Biochemist: This site on a DUF3617 family protein mixes exposed hydrophobic strand residues with polar groups and charged loops. How does a helical minibinder cover the greasy parts without stranding the polar ones?

The target: MNKFPRKWRYKQLFKLSLIVSFAVLASFSTAWAEESLPVVPGLYSVKSTTSSNLSPEPKSVTEEHCIPIDTFTPSMTLPDATCTATNVKKSGNKLRFDITCPGNVERPPMTGKAEVVTTKSTLNIKMEIVNTFEDKVYSVNSLSEGKRIGDCKK

The starting binder: MTPEELRAEFEEKVREAYDRLIDEVFEDMRRNGEPDPFGILFQSKLADAFARELRRLRRIYRARAAQ

The predicted pose of the binder on its target:
Amino acid sequence: MNKFPRKWRYKQLFKLSLIVSFAVLASFSTAWAEESLPVVPGLYSVKSTTSSNLSPEPKSVTEEHCIPIDTFTPSMTLPDATCTATNVKKSGNKLRFDITCPGNVERPPMTGKAEVVTTKSTLNIKMEIVNTFEDKVYSVNSLSEGKRIGDCKK
Amino acid sequence: MTPEELRAEFEEKVREAYDRLIDEVFEDMRRNGEPDPFGILFQSKLADAFARELRRLRRIYRARAAQ
Repeated sequence: MNKFPRKWRYKQLFKLSLIVSFAVLASFSTAWAEESLPVVPGLYSVKSTTSSNLSPEPKSVTEEHCIPIDTFTPSMTLPDATCTATNVKKSGNKLRFDITCPGNVERPPMTGKAEVVTTKSTLNIKMEIVNTFEDKVYSVNSLSEGKRIGDCKK
Repeated sequence: MTPEELRAEFEEKVREAYDRLIDEVFEDMRRNGEPDPFGILFQSKLADAFARELRRLRRIYRARAAQ
């Protein structure tokens, strides 16, 4: 019994060490992952409508945008680095989240809500960002309706 | 000026600022070559610029109301 080699114990310890190391690396990777939606890269015709509760008339513009990447992330909607996307919920081809920006001496705190829906040929983004000031709500709303019309031009 | 008139002037200036900032944010992004591949960063920057201007206008009109 005592003369049997310790190779068996080293193999078990070695396997356990590899498993622990792999699990630690995977944990770090998932801690940095951001929820996302797939996007088909291409040239999109995007109709963007901007409105506010301060103005009765929405303003629309249609532009072509080359989307060269295959992924939408909530960070792409943030106006600066102090803002965060929170309460991110993914359901199929839909991503919903809140936008939270802390205040400073020049800017009151502001909050927003976004909903993104993608298909093989469409990209729809709805966003509302609000400021509350002396029990009044000031809002900026947008709706971007994108349709893929081909490959990006060189 | 009555408090009601001062409030009405403030609200008019807020509406004017919203309309002005649409053009200013668009021109600033275009001038700086800032990429907006999904056509949505403009909307976030507009909301941020409006929040800053709203605070500035409130300071001005609160100071006037205290006089």

Structural biologist: It starts with two helices and a connecting loop laid across those strands. Every structure and binding change here is a computed prediction, not a measurement.

Biochemist: With the best binder so far as our template, how do A47Y and R59I look?

Structural biologist: Poor; predicted binding deteriorates. In the second helix, A47 sits against the target's I129 and V140, whereas tyrosine meets M110 instead. Position 59 contributes little either way. The ring may be too bulky, though the pair obscures the cause.

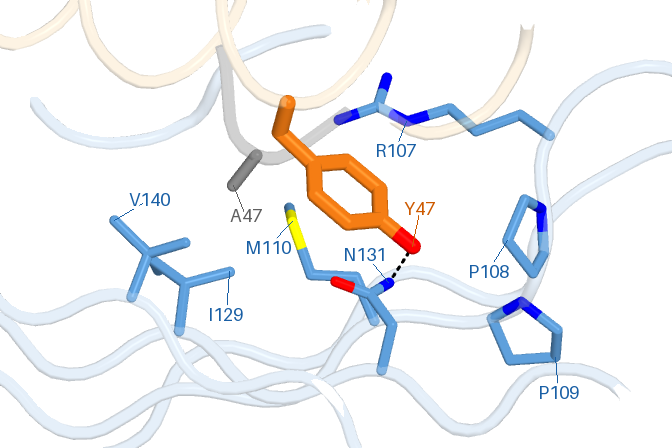
A47Y near target M110, I129 and V140, with the old side chain gray, the new orange and target residues blue. Here and below, any dashes link polar atoms that lie close in one sampled model; the discussion ignores those that don't recur across predictions.

Biochemist: Would F38M with A51Q leave binding unaffected?

Structural biologist: No, predicted binding falls sharply. Loop residue F38 nestles among the target's I67, F72, M76 and L123, while A51 touches its R107 and P108. The variant has no reliable placement, so I can't apportion blame.

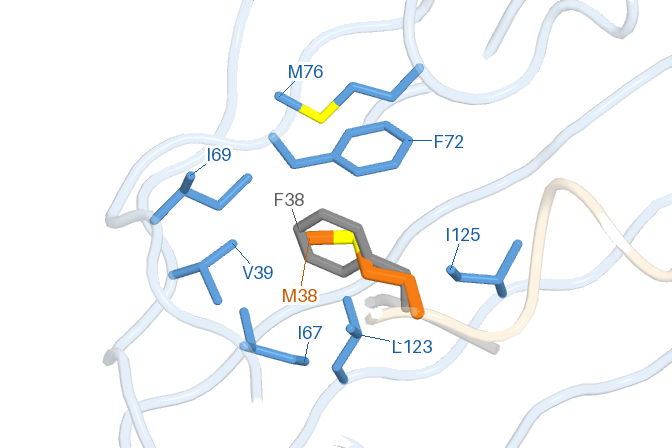
F38M among target I67, F72, M76 and L123.

Biochemist: Is the binder worse after A47E?

Structural biologist: Yes, far worse in the prediction, with no trustworthy pose. Putting a carboxylate against the target's hydrophobic I129 and V140 probably costs too much desolvation.

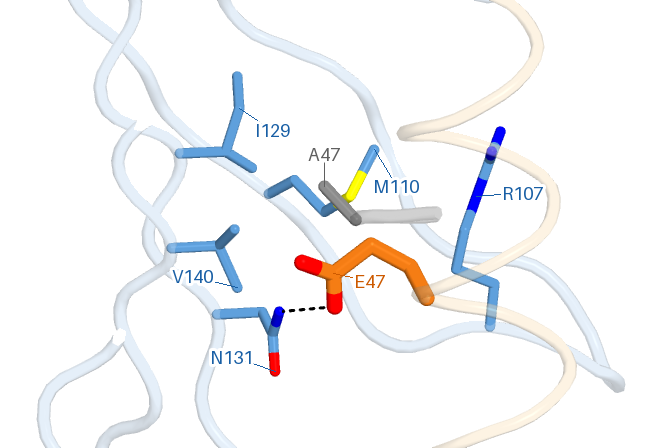
A47E near target I129 and V140.

Biochemist: Describe how A51F binds compared with the template.

Structural biologist: Much more tightly, by prediction. The ring keeps alanine's contacts with target R107 and P108 and reaches N131, F133 and Y138 as the binder shifts. It seems to fill a partly aromatic hollow. This becomes the template.

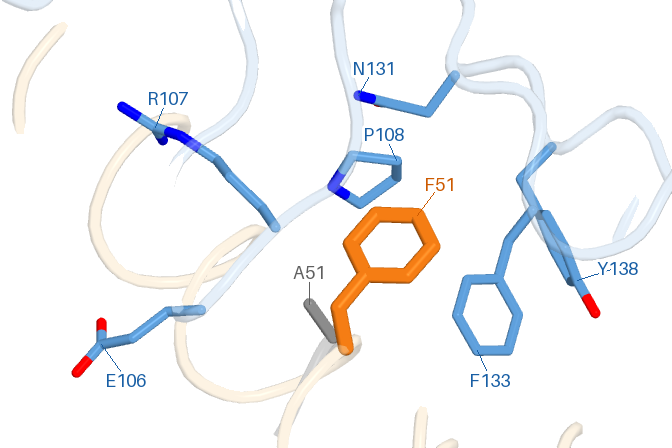
A51F near target P108, N131, F133 and Y138, with the old binder laid onto the new pose.

Biochemist: If we introduce R30Y and P37Y, should we expect improvement?

Structural biologist: No, expect a decline. Position 30 only grazes target E63 either way. In the loop, P37 rests on target H65 and I67; tyrosine trades H65 for P68. Losing proline's fit or rigidity could be responsible.

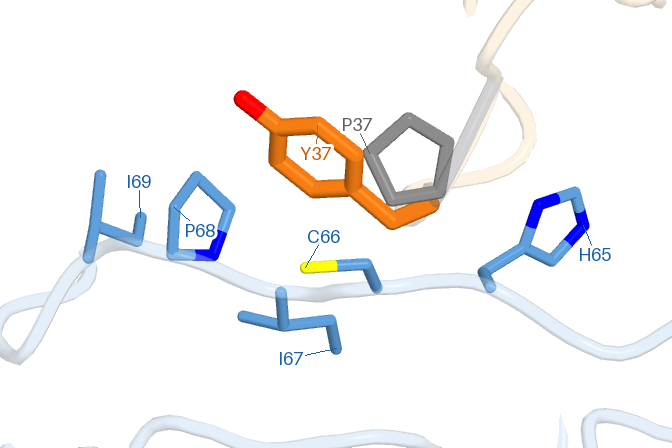
P37Y near target H65, I67 and P68.

Biochemist: Should Y18L be avoided?

Structural biologist: Yes, predicted binding drops steeply. Y18, in the first helix, lies against target S52 and L54. Leucine only brushes S52 and S55, and the binder shifts. A purely greasy side chain may suit these serines badly.

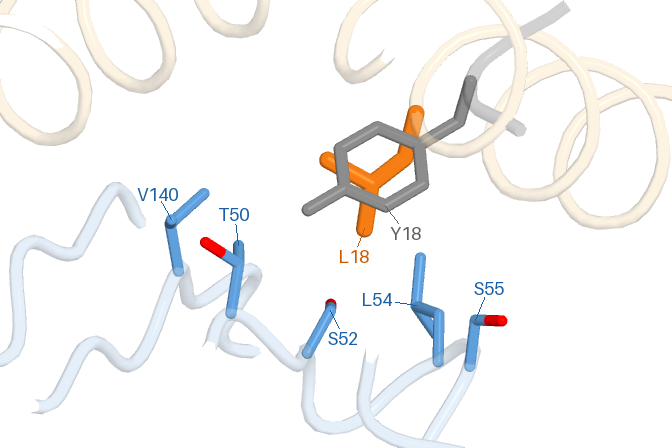
Y18L near target S52, L54 and S55.

Biochemist: How does P37L look?

Structural biologist: Very poor; modelled binding deteriorates greatly. Leucine keeps target I67 but loses H65, as tyrosine does. This single change suggests that proline's shape or backbone restraint matters.

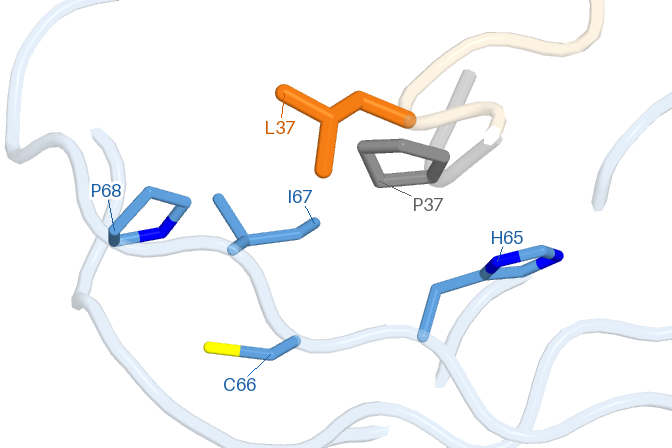
P37L near target H65 and I67.

Biochemist: Is it true that F50I leaves binding unaffected?

Structural biologist: No, a large drop is predicted. From the second helix, F50 covers target L54 and Y138. Isoleucine holds neither, presumably because it lacks the ring's reach.

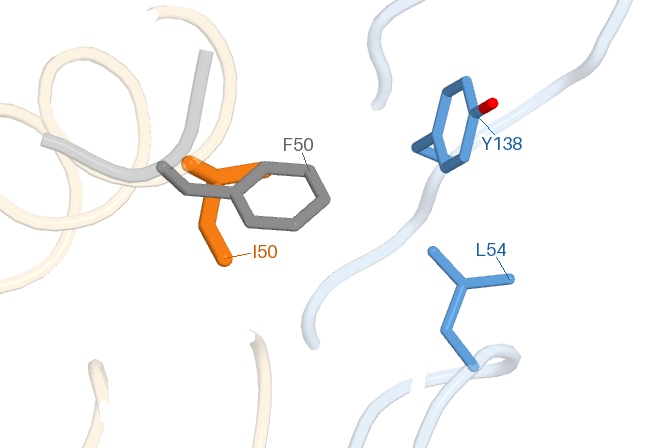
F50I near target L54 and Y138.

Biochemist: Is the binder worse with F50A and F51W?

Structural biologist: Yes, the model makes it much worse. Alanine abandons target L54 and Y138. Tryptophan hydrogen-bonds to the target's E106 backbone but loses N131 and Y138. Losing F50 might suffice, so tryptophan's own effect is unclear.

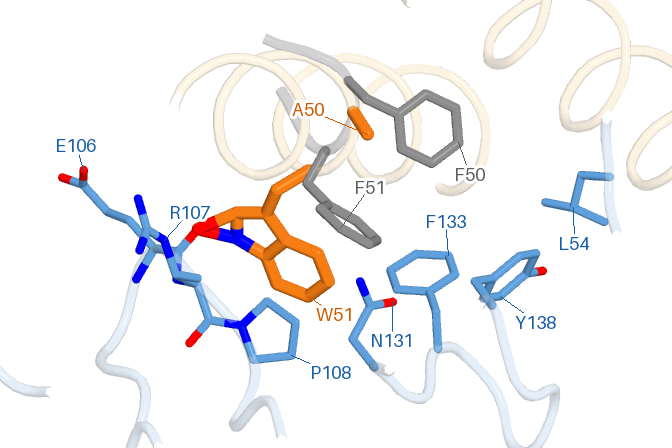
F51W and F50A near target L54, E106, F133 and Y138.

Biochemist: How does F51K with R52E compare with the template?

Structural biologist: Its predicted binding is far weaker. Lysine leaves target F133 and Y138, keeping P108 and hydrogen-bonding to the V105 backbone. Reversing the charge at 52 removes a salt bridge to target E106, and the pose moves. Either loss could matter.

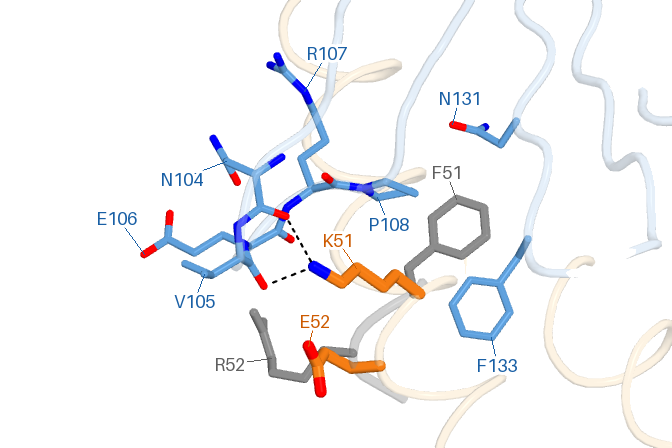
F51K and R52E near target V105, E106, P108 and F133.

Biochemist: Should we expect improvement from Y18H with P35Q?

Structural biologist: Yes, improvement is expected. Histidine retains target L54 and hydrogen-bonds to S52 and S55. In the loop, P35 has no lasting contact, whereas glutamine hydrogen-bonds to the target's C66 backbone. Either could help, and both enter the template.

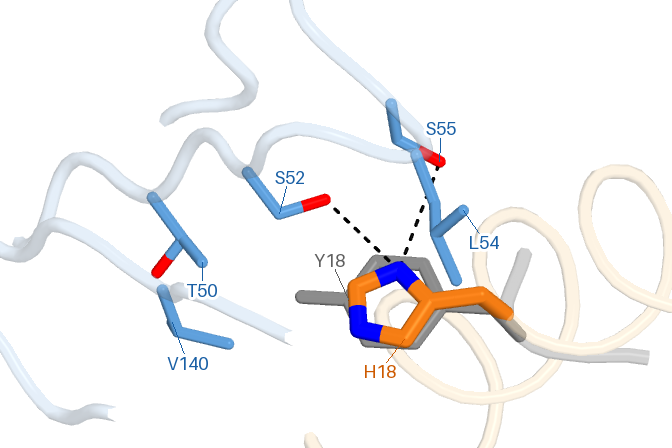
Y18H near target S52, L54 and S55.

Biochemist: Should D19Q with L54Q be avoided?

Structural biologist: Yes, predicted binding drops. Neutralizing binder D19 removes its salt bridge to target K59. Binder L54 lies against target F133 and Y138; glutamine keeps F133 but hydrogen-bonds to Y138 instead. New hydrogen bonds apparently don't repay the lost charge pairing or hydrophobic cover.

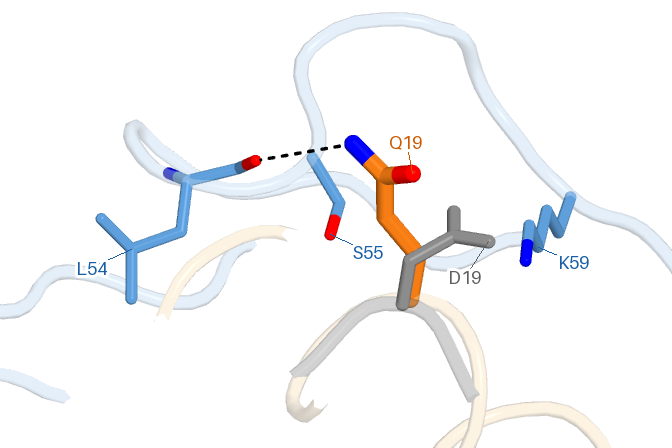
D19Q near target L54, S55 and K59.

Biochemist: How does D48N look?

Structural biologist: Unremarkable, with predicted binding about unchanged. In the second helix, D48 pairs with target R107 but sits near the like-charged E106. Asparagine gives up both attraction and repulsion, which may cancel. The template stays.

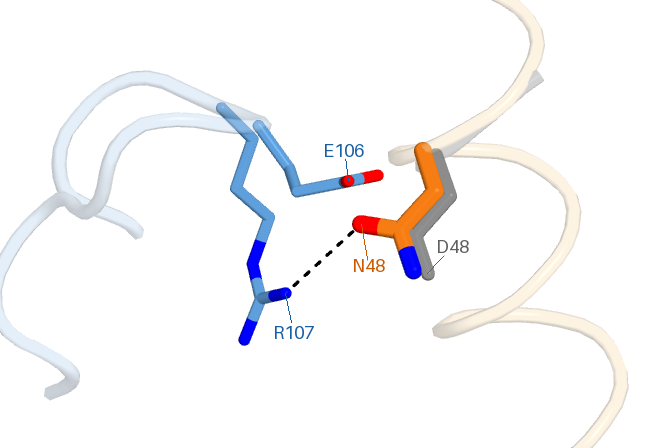
D48N near target E106 and R107.

Biochemist: Would Q43R leave binding unaffected?

Structural biologist: Yes, essentially, as modelled. Glutamine's hydrogen bond to target S142 gives way to arginine lying along M127 and I129, perhaps an even trade. We keep Q43.

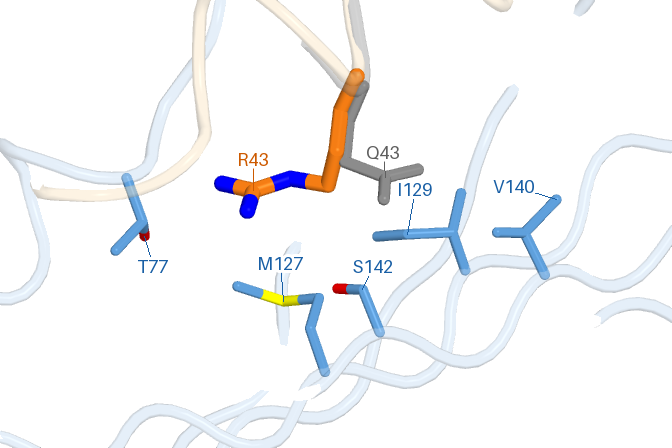
Q43R near target M127, I129 and S142.

Biochemist: Is the binder worse after H18T and Q43L?

Structural biologist: No, it's predicted to bind about the same. Threonine loses histidine's hydrogen bonds but touches target L54 and S55, while leucine rests on target M127 and S142. Those side-chain hydrogen bonds therefore look replaceable. Neither change is kept.

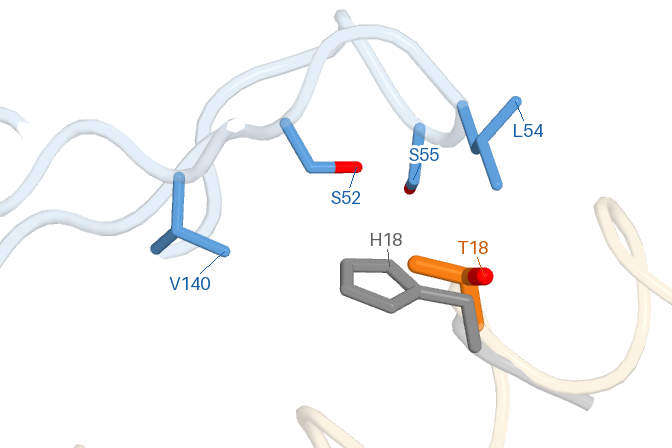
H18T near target S52, L54 and S55.

Biochemist: Describe how F51L binds relative to the template.

Structural biologist: More weakly, the prediction says. Leucine retains target P108 and F133 but misses N131 and Y138, suggesting that the hollow needs the ring's size as well as its hydrophobicity.

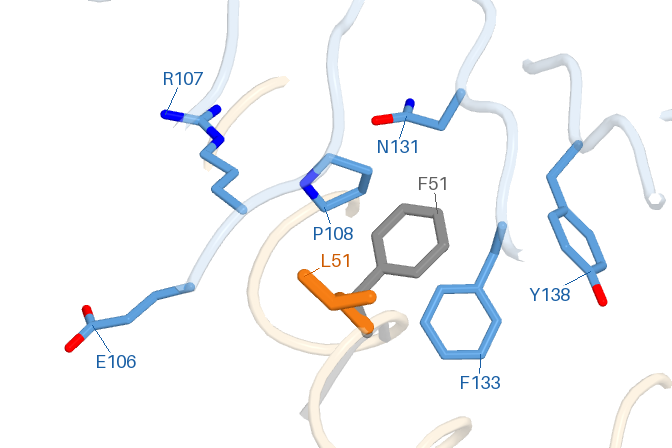
F51L near target P108, N131, F133 and Y138.

Biochemist: If we introduce F26R and I40G, should binding improve?

Structural biologist: Yes, a gain is expected. In the first helix, F26 touches target S48 and V61; arginine instead hydrogen-bonds to T50. Glycine largely surrenders I40's contacts with target T77 and M127, while binder F38 gains I67 and M76. The loop may settle better, but I can't credit either change alone. Both join the template.

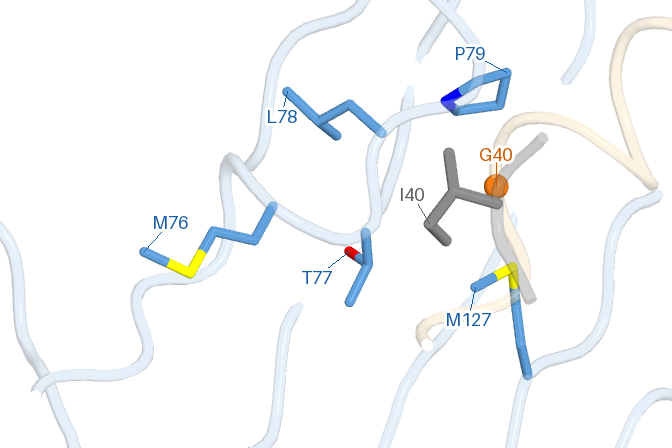
I40G near target M76, T77 and M127.

Biochemist: Should F42Y be avoided?

Structural biologist: Not necessarily; it's predicted to be neutral. Both rings lean on target T50 from the second helix, and the hydroxyl finds no target partner. F42 stays.

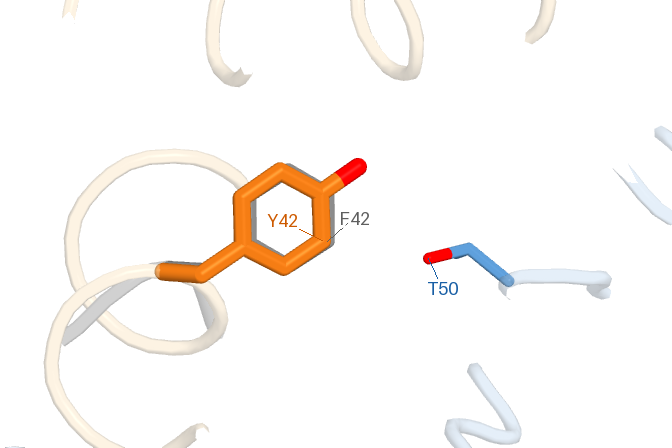
F42Y beside target T50.

Biochemist: How do A47S and D48K look?

Structural biologist: Predicted binding hardly moves. A47 now only skims the target; serine touches M110 and hydrogen-bonds to N131. Lysine swaps the salt bridge with target R107 for one with E106, while binder R52 loses its own to E106. These exchanges may balance, and the template stands.

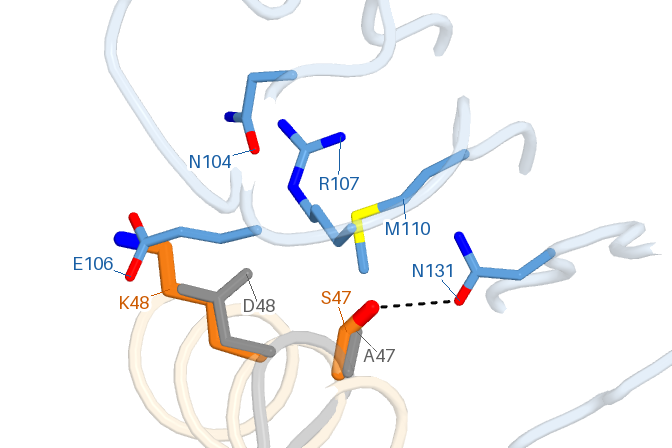
A47S and D48K near target E106, R107, M110 and N131.

Biochemist: Which design comes out best overall?

Structural biologist: The one carrying Y18H, F26R, P35Q, I40G and A51F, with a confidently modelled interface and far better predicted binding than the start.

Its sequence: MTPEELRAEFEEKVREAHDRLIDEVREDMRRNGEQDPFGGLFQSKLADAFFRELRRLRRIYRARAAQ

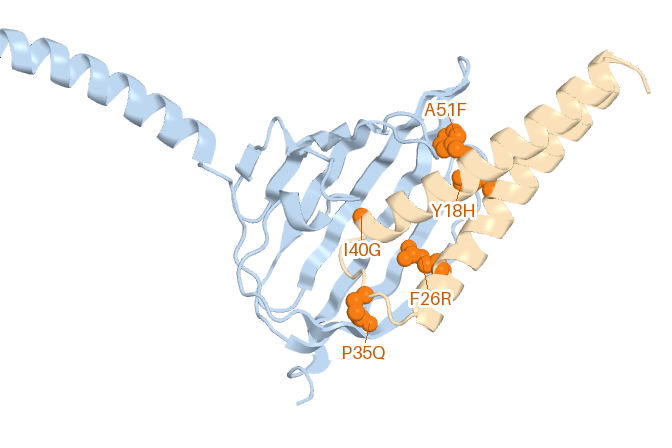
The final complex, target pale blue and binder pale orange, with side chains that differ from the start as orange spheres.

Biochemist: So what does this target want?

Structural biologist: The predictions favor phenylalanines at binder positions 50 and 51, covering the target's L54, P108, F133 and Y138, and proline at 37 against its H65 and I67. Binder F38 fills a hydrophobic patch, while D19, R52 and L54 supply salt bridges or packing, though these are only changed in pairs. Position 18 does best with a side chain capable of hydrogen bonding near the target's serines. Q35, R26 and G40 belong to favorable pairs, with individual contributions unresolved.

Binder positions 43 and 48 tolerate varied chemistry, and 42 accepts either ring tried. The predictions favor keeping 47 small and uncharged, and avoiding leucine at 18, replacement of P37, and aliphatic substitutes for the rings at 50 and 51.